# Substitutions in an antibody Fv against a bacterial response regulatory domain

The target is a bacterial response regulatory domain-containing protein.

Target sequence: METIGKVLLVEAKKCDREVLPKLLKCLGFQTIVAENTEEALSLLKSNEGNKIDAILLSVEILNTNALDLIEWLRKRHKDDEIIISSCEPLDELLCNTLGVAFVQKPITNFKTIDIALSNAILNRKARSQK

Starting Fv, numbered sequentially along each chain: VH: EVQLVQSGAEVKKPGSSVKVSCKASGYTFTDYPINWVRQAPGQGLEWMGEIYPLVDYTFYAQKFQGRVTITADKSTSTAYMELSSLRSEDTAVYYCARLVKTEYSIYSFDYWGQGTTVTVSS VL: DIQMTQSPSSLSASVGDRVTITCRISENVGNNLAWYQQKPGKAPKLLIYAADKLEDGVPSRFSGSGSGTDFTLTISSLQPEDFATYYCQHPSLDTVTFGQGTKLEIK

Co-folded model of the target and the binder:
Amino acid sequence: METIGKVLLVEAKKCDREVLPKLLKCLGFQTIVAENTEEALSLLKSNEGNKIDAILLSVEILNTNALDLIEWLRKRHKDDEIIISSCEPLDELLCNTLGVAFVQKPITNFKTIDIALSNAILNRKARSQK
Amino acid sequence: EVQLVQSGAEVKKPGSSVKVSCKASGYTFTDYPINWVRQAPGQGLEWMGEIYPLVDYTFYAQKFQGRVTITADKSTSTAYMELSSLRSEDTAVYYCARLVKTEYSIYSFDYWGQGTTVTVSS
Amino acid sequence: DIQMTQSPSSLSASVGDRVTITCRISENVGNNLAWYQQKPGKAPKLLIYAADKLEDGVPSRFSGSGSGTDFTLTISSLQPEDFATYYCQHPSLDTVTFGQGTKLEIK
Repeated sequence: METIGKVLLVEAKKCDREVLPKLLKCLGFQTIVAENTEEALSLLKSNEGNKIDAILLSVEILNTNALDLIEWLRKRHKDDEIIISSCEPLDELLCNTLGVAFVQKPITNFKTIDIALSNAILNRKARSQK
Repeated sequence: EVQLVQSGAEVKKPGSSVKVSCKASGYTFTDYPINWVRQAPGQGLEWMGEIYPLVDYTFYAQKFQGRVTITADKSTSTAYMELSSLRSEDTAVYYCARLVKTEYSIYSFDYWGQGTTVTVSS
Repeated sequence: DIQMTQSPSSLSASVGDRVTITCRISENVGNNLAWYQQKPGKAPKLLIYAADKLEDGVPSRFSGSGSGTDFTLTISSLQPEDFATYYCQHPSLDTVTFGQGTKLEIK
């Protein structure tokens, strides 16, 4: 299956870092994995960051580090390239207020994550064509 | 050459179970989901469910939930579909098919098995 | 629940005719629609994916069009091997829906 885009997966849980890349591969995405937002920012600022098409930030609850990453992207007009996935229902309301894509955990419908990531990649491609 | 080769025809009694195999070759089995579709005599195509072998995740059509079990053996590149509590209405040809994703959330079944006829009669 | 209705359910045509088959879907699926050909006793064969893209090895007389809820399969000049049943399909990841089929017969 030909890859559709490269996703930066930010995931602190080891078991999810092992499973989620396989799921994303089944959906046609290539992944780069970061254990936390600090590592994710380092990758985004590097030459490898130029090749990242979308970001999936997987957390149990939104925290200050996640909000800082969102703000860093927003200053660059790239906050439409990140998807937040969280266990906390109130985080959905916050993401809606911020205009940031959200996927509720547990992920029981692969179409939801596929559509969200595909939209993020399309947002980036549309921006790159100007 | 991609191939999906299914097990042979089965004749079953009502109330029993059937297990159909689908052996994949010519590609990396764990890279593509396998779907199961059936077709009763003179009828259209009816989706039953799918499996993602790499992560061992399955999804079932609501109609078959509780009666169908789809599994995969990565070591033999083989998917299986088991349908229990058989009725005469389950008489059909059962197909496996490979799911391919070609664009952003665009899918198709690009290769199909030859089909397995299951006849349920007293 | 997605409902897909093909029109017509059957038709008769002659070799060389232009044939159109339509598929109407109860909700907007963008271009996520495929078309299959099935001959008696055989498995279905993929013709068209993404509404309008020809699968490798499919003759150019086949074409697909439409988006959203209304889709069309066209055979520009019917050949003897094209007499078959045609199905549209919305093939999402965990929900797959087929149209009821259109049987194309020789006149």

All structures and binding effects here are computed rather than measured, and may be mistaken.

## The CDR3 loops of VH and VL

VH S105T is predicted to be deleterious. The serine hydrogen-bonds to target D114 and S118, while the threonine variant cannot be placed reliably. Threonine keeps the hydroxyl, so its extra methyl group, branching close to the backbone, may fit poorly here.

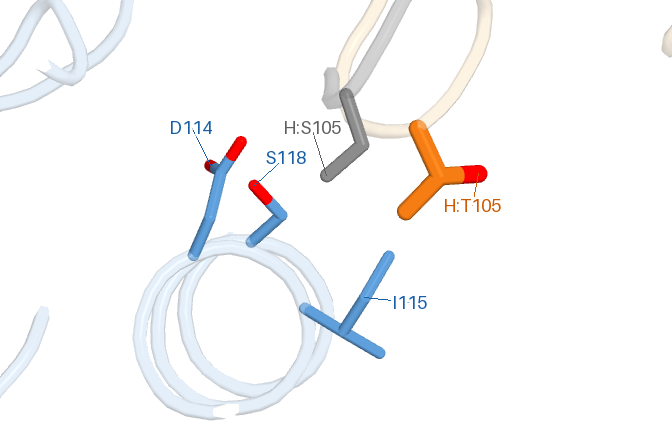
VH S105T, with the old side chain in gray, the new one in orange, and target D114, I115 and S118 in blue. In every panel, a dashed line is a polar contact in that particular model; the text follows the consensus of the predictions, so the two can differ.

VH K101S scores below the parent sequence, which is still the starting Fv. The lysine lies against target I4 and L27, hydrogen-bonds to the L27 backbone and forms a salt bridge with D114. The variant's binding mode is uncertain, but serine presumably lacks the reach and charge for this role.

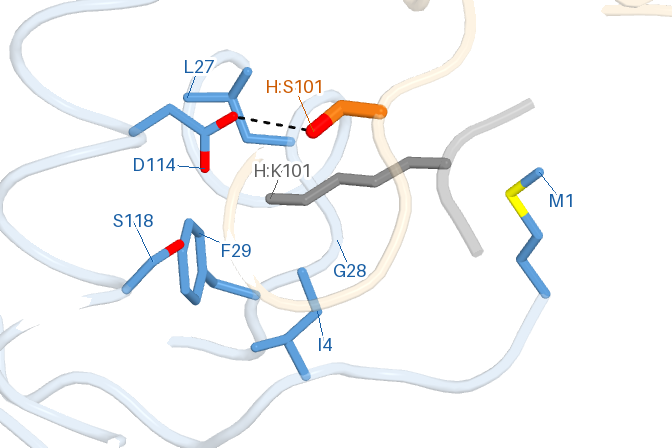
VH K101S near target I4, L27 and D114.

With VL S92D, predicted binding is reduced. The serine rests against target K111, which might seem a natural partner for aspartate. No dependable model of the complex emerges, so the contacts leave the loss unexplained.

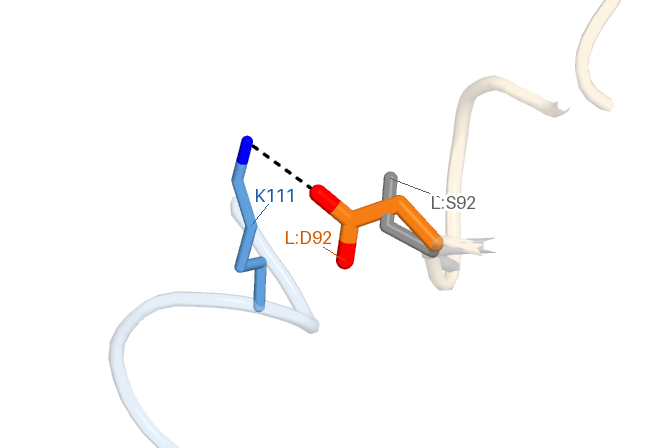
VL S92D beside target K111.

VL D94Q is predicted to be strongly beneficial, and this design becomes the parent sequence. The aspartate only grazes target N109 and K111. Glutamine sits against N109 and F110 and hydrogen-bonds to the target backbone at T108, F110 and K111. Its longer side chain, able to both donate and accept hydrogen bonds, probably suits this exposed backbone. VL S92 also gains a hydrogen bond to target K111, while VH Y32 no longer packs against target M1.

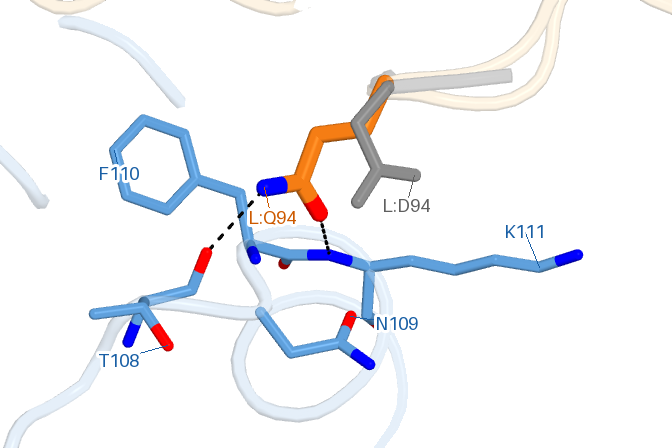
VL D94Q with target T108, N109, F110 and K111.

## VH CDR2 and its neighbouring loops

Together, VH Y57E and VL Q94E are predicted to be neutral, and neither is kept. VH E57 trades the tyrosine's packing against target F110 for contact with T108 and N109 and hydrogen bonds to the N109 and F110 backbone. VL E94 loses the glutamine's hydrogen bonds, and the Fv shifts. Gains by one chain may offset losses by the other.

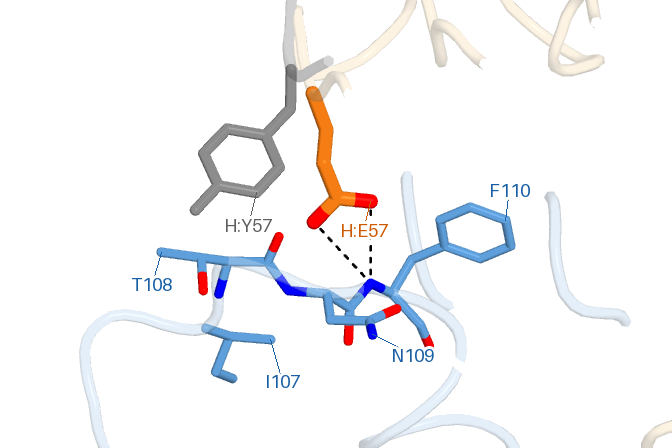
VH Y57E near target I107 to F110, with the old binder superimposed on the new pose.

With VH Y52F, F59T and S105L, the modelled interface improves, and all are carried forward. VH F52 keeps the tyrosine's contacts with target C26 and F110, whereas VH T59 gives up contact with F110. VH L105 replaces the serine's hydrogen bonds with packing against target D114, I115 and S118. This helical patch may prefer nonpolar cover, though no substitution can be credited alone.

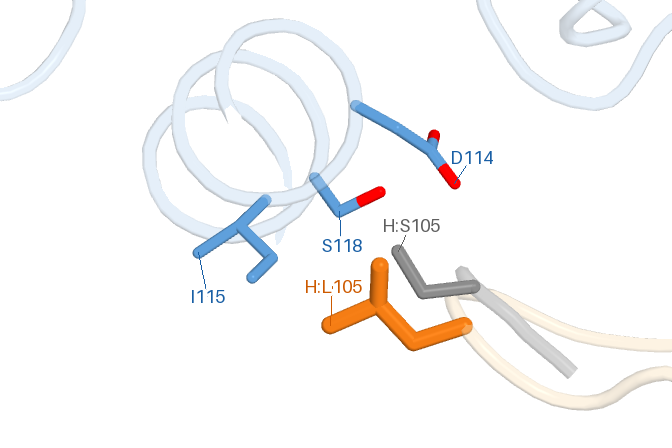
VH S105L with target D114, I115 and S118.

VH V55F with VH E103Y leaves predicted binding unchanged, so the parent sequence stays. The valine touches target K22 and L23, while phenylalanine, in a shifted pose, meets V19 and L23. VH position 103 stays peripheral. Packing around target F110 is redistributed and VH D31 loses its salt bridge to target K25, suggesting an even exchange overall.

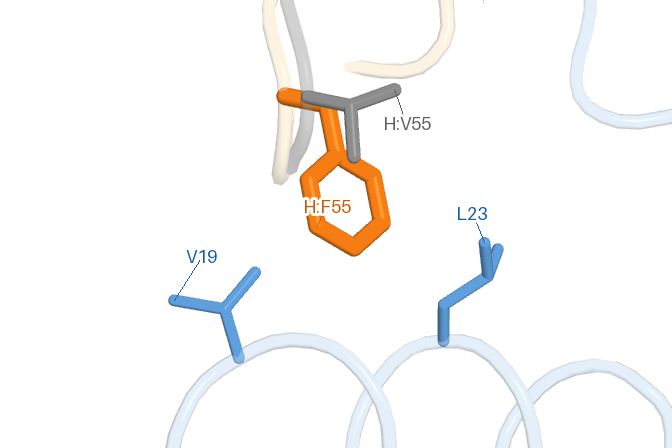
VH V55F near target V19 and L23, with the old binder superimposed on the new pose.

VH V55D is expected to hurt greatly. The valine's packing against target K22 and L23 gives way to a complex that cannot be modelled with confidence. Despite the nearby lysine, a carboxylate may be costly to strip of water where valine and phenylalanine make nonpolar contact.

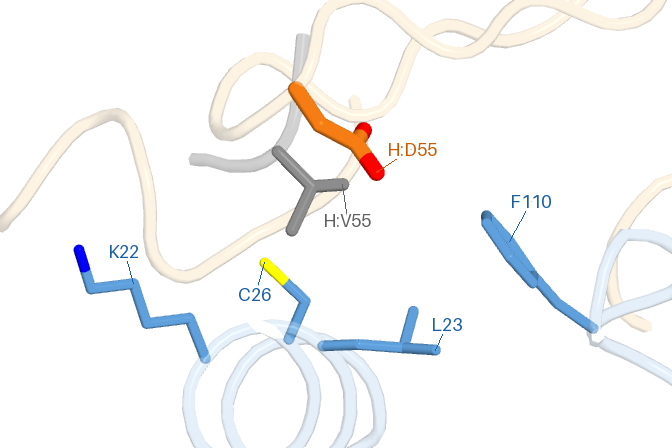
VH V55D among target K22, L23, C26 and F110.

The design combining VH D31W, L54Y and Y107H scores far below the parent sequence. It removes the salt bridge from VH D31 to target K25, enlarges a leucine lying against target K22, K25 and C26, and replaces a tyrosine hydrogen-bonded to target D114. Crowding or lost polar contacts could be responsible, but there is no trustworthy pose to distinguish them.

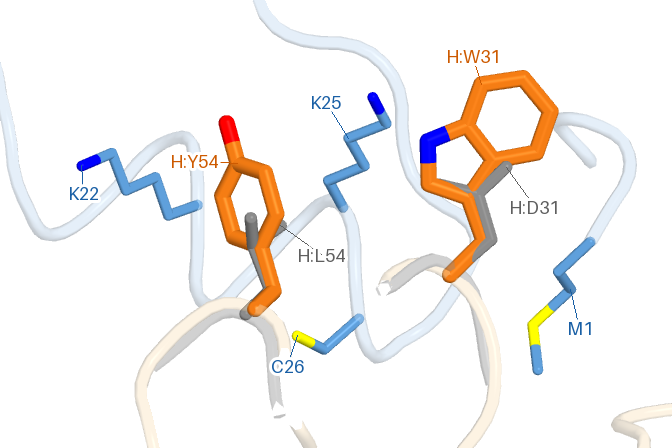
VH L54Y and D31W near target K22, K25 and C26, with the variant superimposed on the earlier design's pose.

## VH CDR3 along the target helix

With VH K101H and Y104W, the modelled interface deteriorates sharply. In the parent sequence, the lysine pairs with target D114, and the tyrosine lies across target I4, S118, I121, L122 and K125, hydrogen-bonding to the I4 backbone. The new contacts are uncertain. A shorter, mostly uncharged histidine, a bulkier tryptophan, or both may disturb this arrangement.

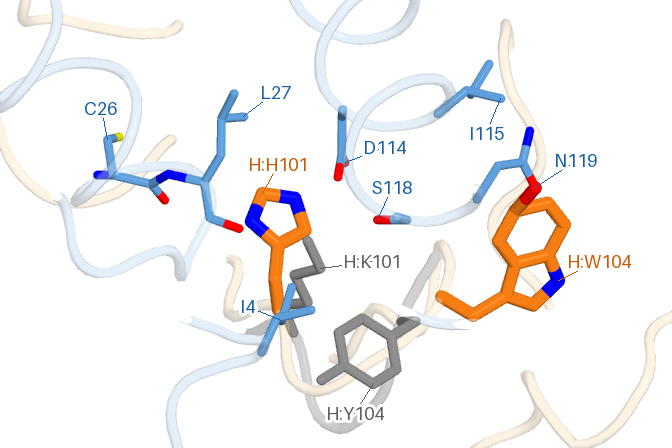
VH Y104W and K101H with target I4, L27, D114 and S118.

VH E103V plus L105V is predicted to be deleterious. VH position 103 loses only a glancing contact with target I4. VH V105 still meets target D114 and I115 but no longer reaches S118, and VH Y104 loses target I121. Alongside the threonine result, this suggests that short, β-branched residues suit position 105 poorly, although the valine is not tested alone.

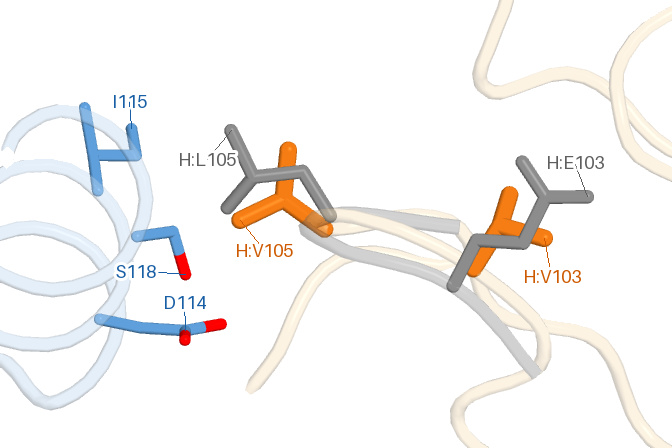
VH L105V and E103V with target D114, I115 and S118.

VH D31M, K101H and Y104F together greatly reduce predicted binding. In a shifted pose, methionine lies against target K22, K25 and C26, and histidine hydrogen-bonds to target D114 and the L27 backbone, but the salt bridges to K25 and D114 are gone. Phenylalanine keeps most of the tyrosine's packing, yet loses target K125 and the hydrogen bond to I4. Packing seems a poor replacement for these polar interactions taken together.

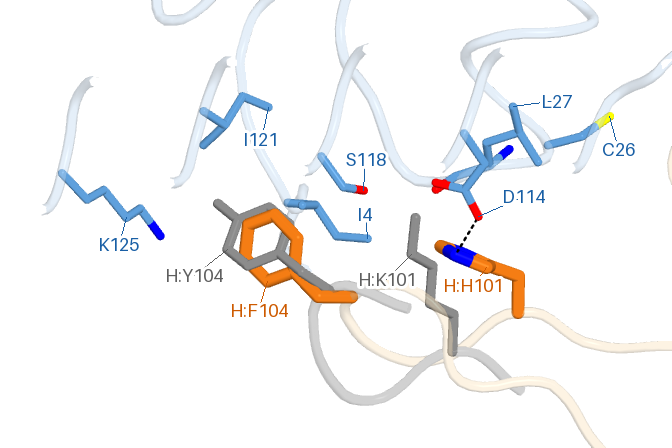
VH Y104F and K101H with target I4, L27, D114, I121 and K125.

## Around target F110 and L27

VH Y57M with E103Y is expected to help, and both enter the parent sequence. Where VH Y57 touches only target F110, the flexible methionine runs along I107, T108, N109 and F110. VH Y103 merely brushes target M1. The Fv shifts, bringing VH P33 and E50 against target F110 and breaking the salt bridge between VH D31 and target K25. The contacts point toward methionine, but its effect is not isolated.

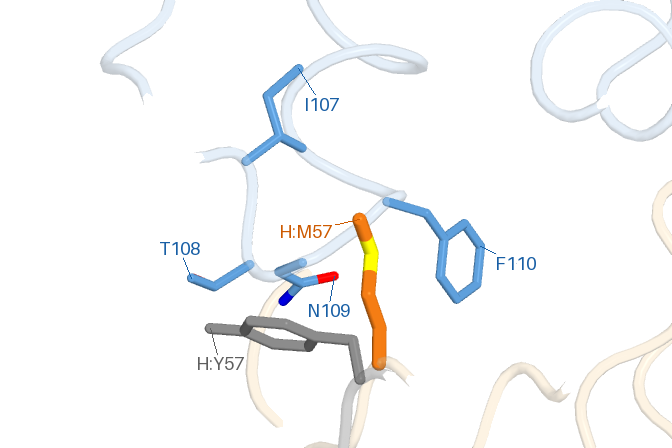
VH Y57M near target I107 to F110, with the old binder superimposed on the new pose.

VL L93T is predicted to be neutral and is not retained. Threonine preserves the backbone hydrogen bond to target N109 and the packing against K111 and I115, but loses T112. VH K101 also loses its packing against target D114. The full bulk of leucine appears dispensable here.

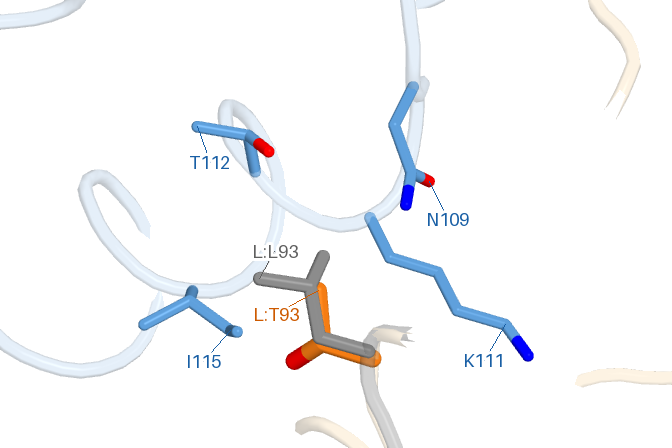
VL L93T with target N109, K111, T112 and I115.

A design with VH F52Y, K101P and T102P scores far below the parent sequence. VH P101 makes no lasting target contact, forfeiting the lysine's bonds to target L27 and D114, although VH P102 now touches L27. VH Y52 loses target C26, and VH Y104 loses its hydrogen bond to target I4 and its packing against S118 and I121. Adjacent prolines may distort the loop as well as removing its charge.

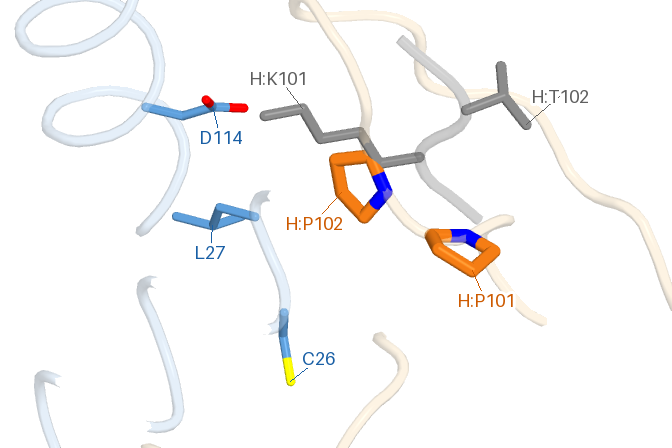
VH K101P and T102P near target C26, L27 and D114, with the old binder superimposed on the new pose.

VH P33F, T58N and K101Q are jointly predicted to be strongly deleterious. In the parent sequence, the proline rests against target F110, the threonine skims T108, and the lysine pairs with D114. The variant has no reliable pose. Glutamine cannot form that salt bridge, and phenylalanine may crowd F110, but their effects cannot be separated.

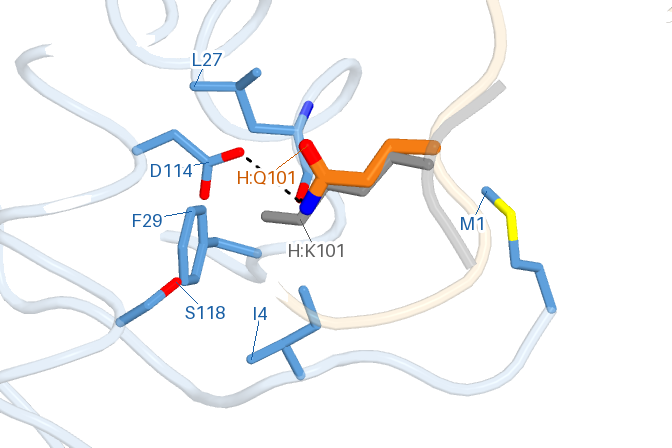
VH K101Q with target M1, I4, L27 and D114.

## The whole interface

The best design carries VH Y52F, Y57M, F59T, E103Y and S105L with VL D94Q. Its predicted binding is greatly improved over the starting Fv, and its interface is modelled with confidence.

Final sequence: VH: EVQLVQSGAEVKKPGSSVKVSCKASGYTFTDYPINWVRQAPGQGLEWMGEIFPLVDMTTYAQKFQGRVTITADKSTSTAYMELSSLRSEDTAVYYCARLVKTYYLIYSFDYWGQGTTVTVSS VL: DIQMTQSPSSLSASVGDRVTITCRISENVGNNLAWYQQKPGKAPKLLIYAADKLEDGVPSRFSGSGSGTDFTLTISSLQPEDFATYYCQHPSLQTVTFGQGTKLEIK

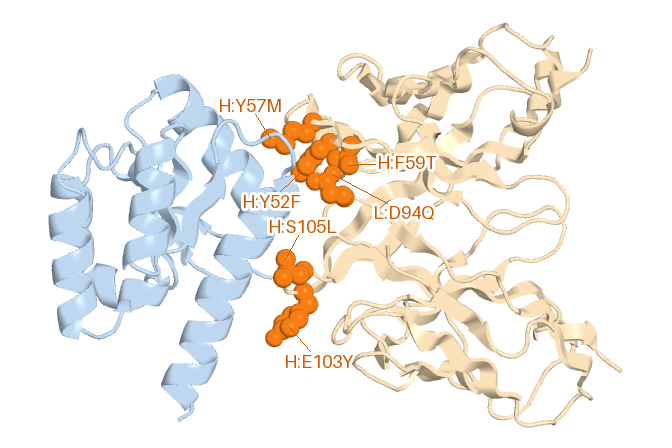
The final complex, with the target in pale blue, the binder in pale orange, and side chains that differ from the start as orange spheres.

The predictions favor a VH CDR3 that combines polar anchors with nonpolar cover. VH K101 links target D114 to the L27 backbone, and every design replacing it scores lower, though only serine is tested alone. VH Y104 spreads its ring over target I4, S118, I121 and L122, VH Y107 hydrogen-bonds to target D114, and VH L105 covers target D114, I115 and S118.

Along the target stretch from I107 to K111, the clearest preference is for glutamine at VL 94, a neutral side chain that can reach the backbone. The favored design also surrounds target F110 with VH P33, F52 and M57 and pairs VH E50 with target K111. VL 93 tolerates threonine, and the salt bridge at VH 31 appears expendable.

The predictions argue against aspartate at VH 55 or VL 92, even with a target lysine nearby, and against short β-branched residues at VH 105. Replacing VH Y104 or putting prolines into VH CDR3 also looks risky, although those designs all lose VH K101 as well.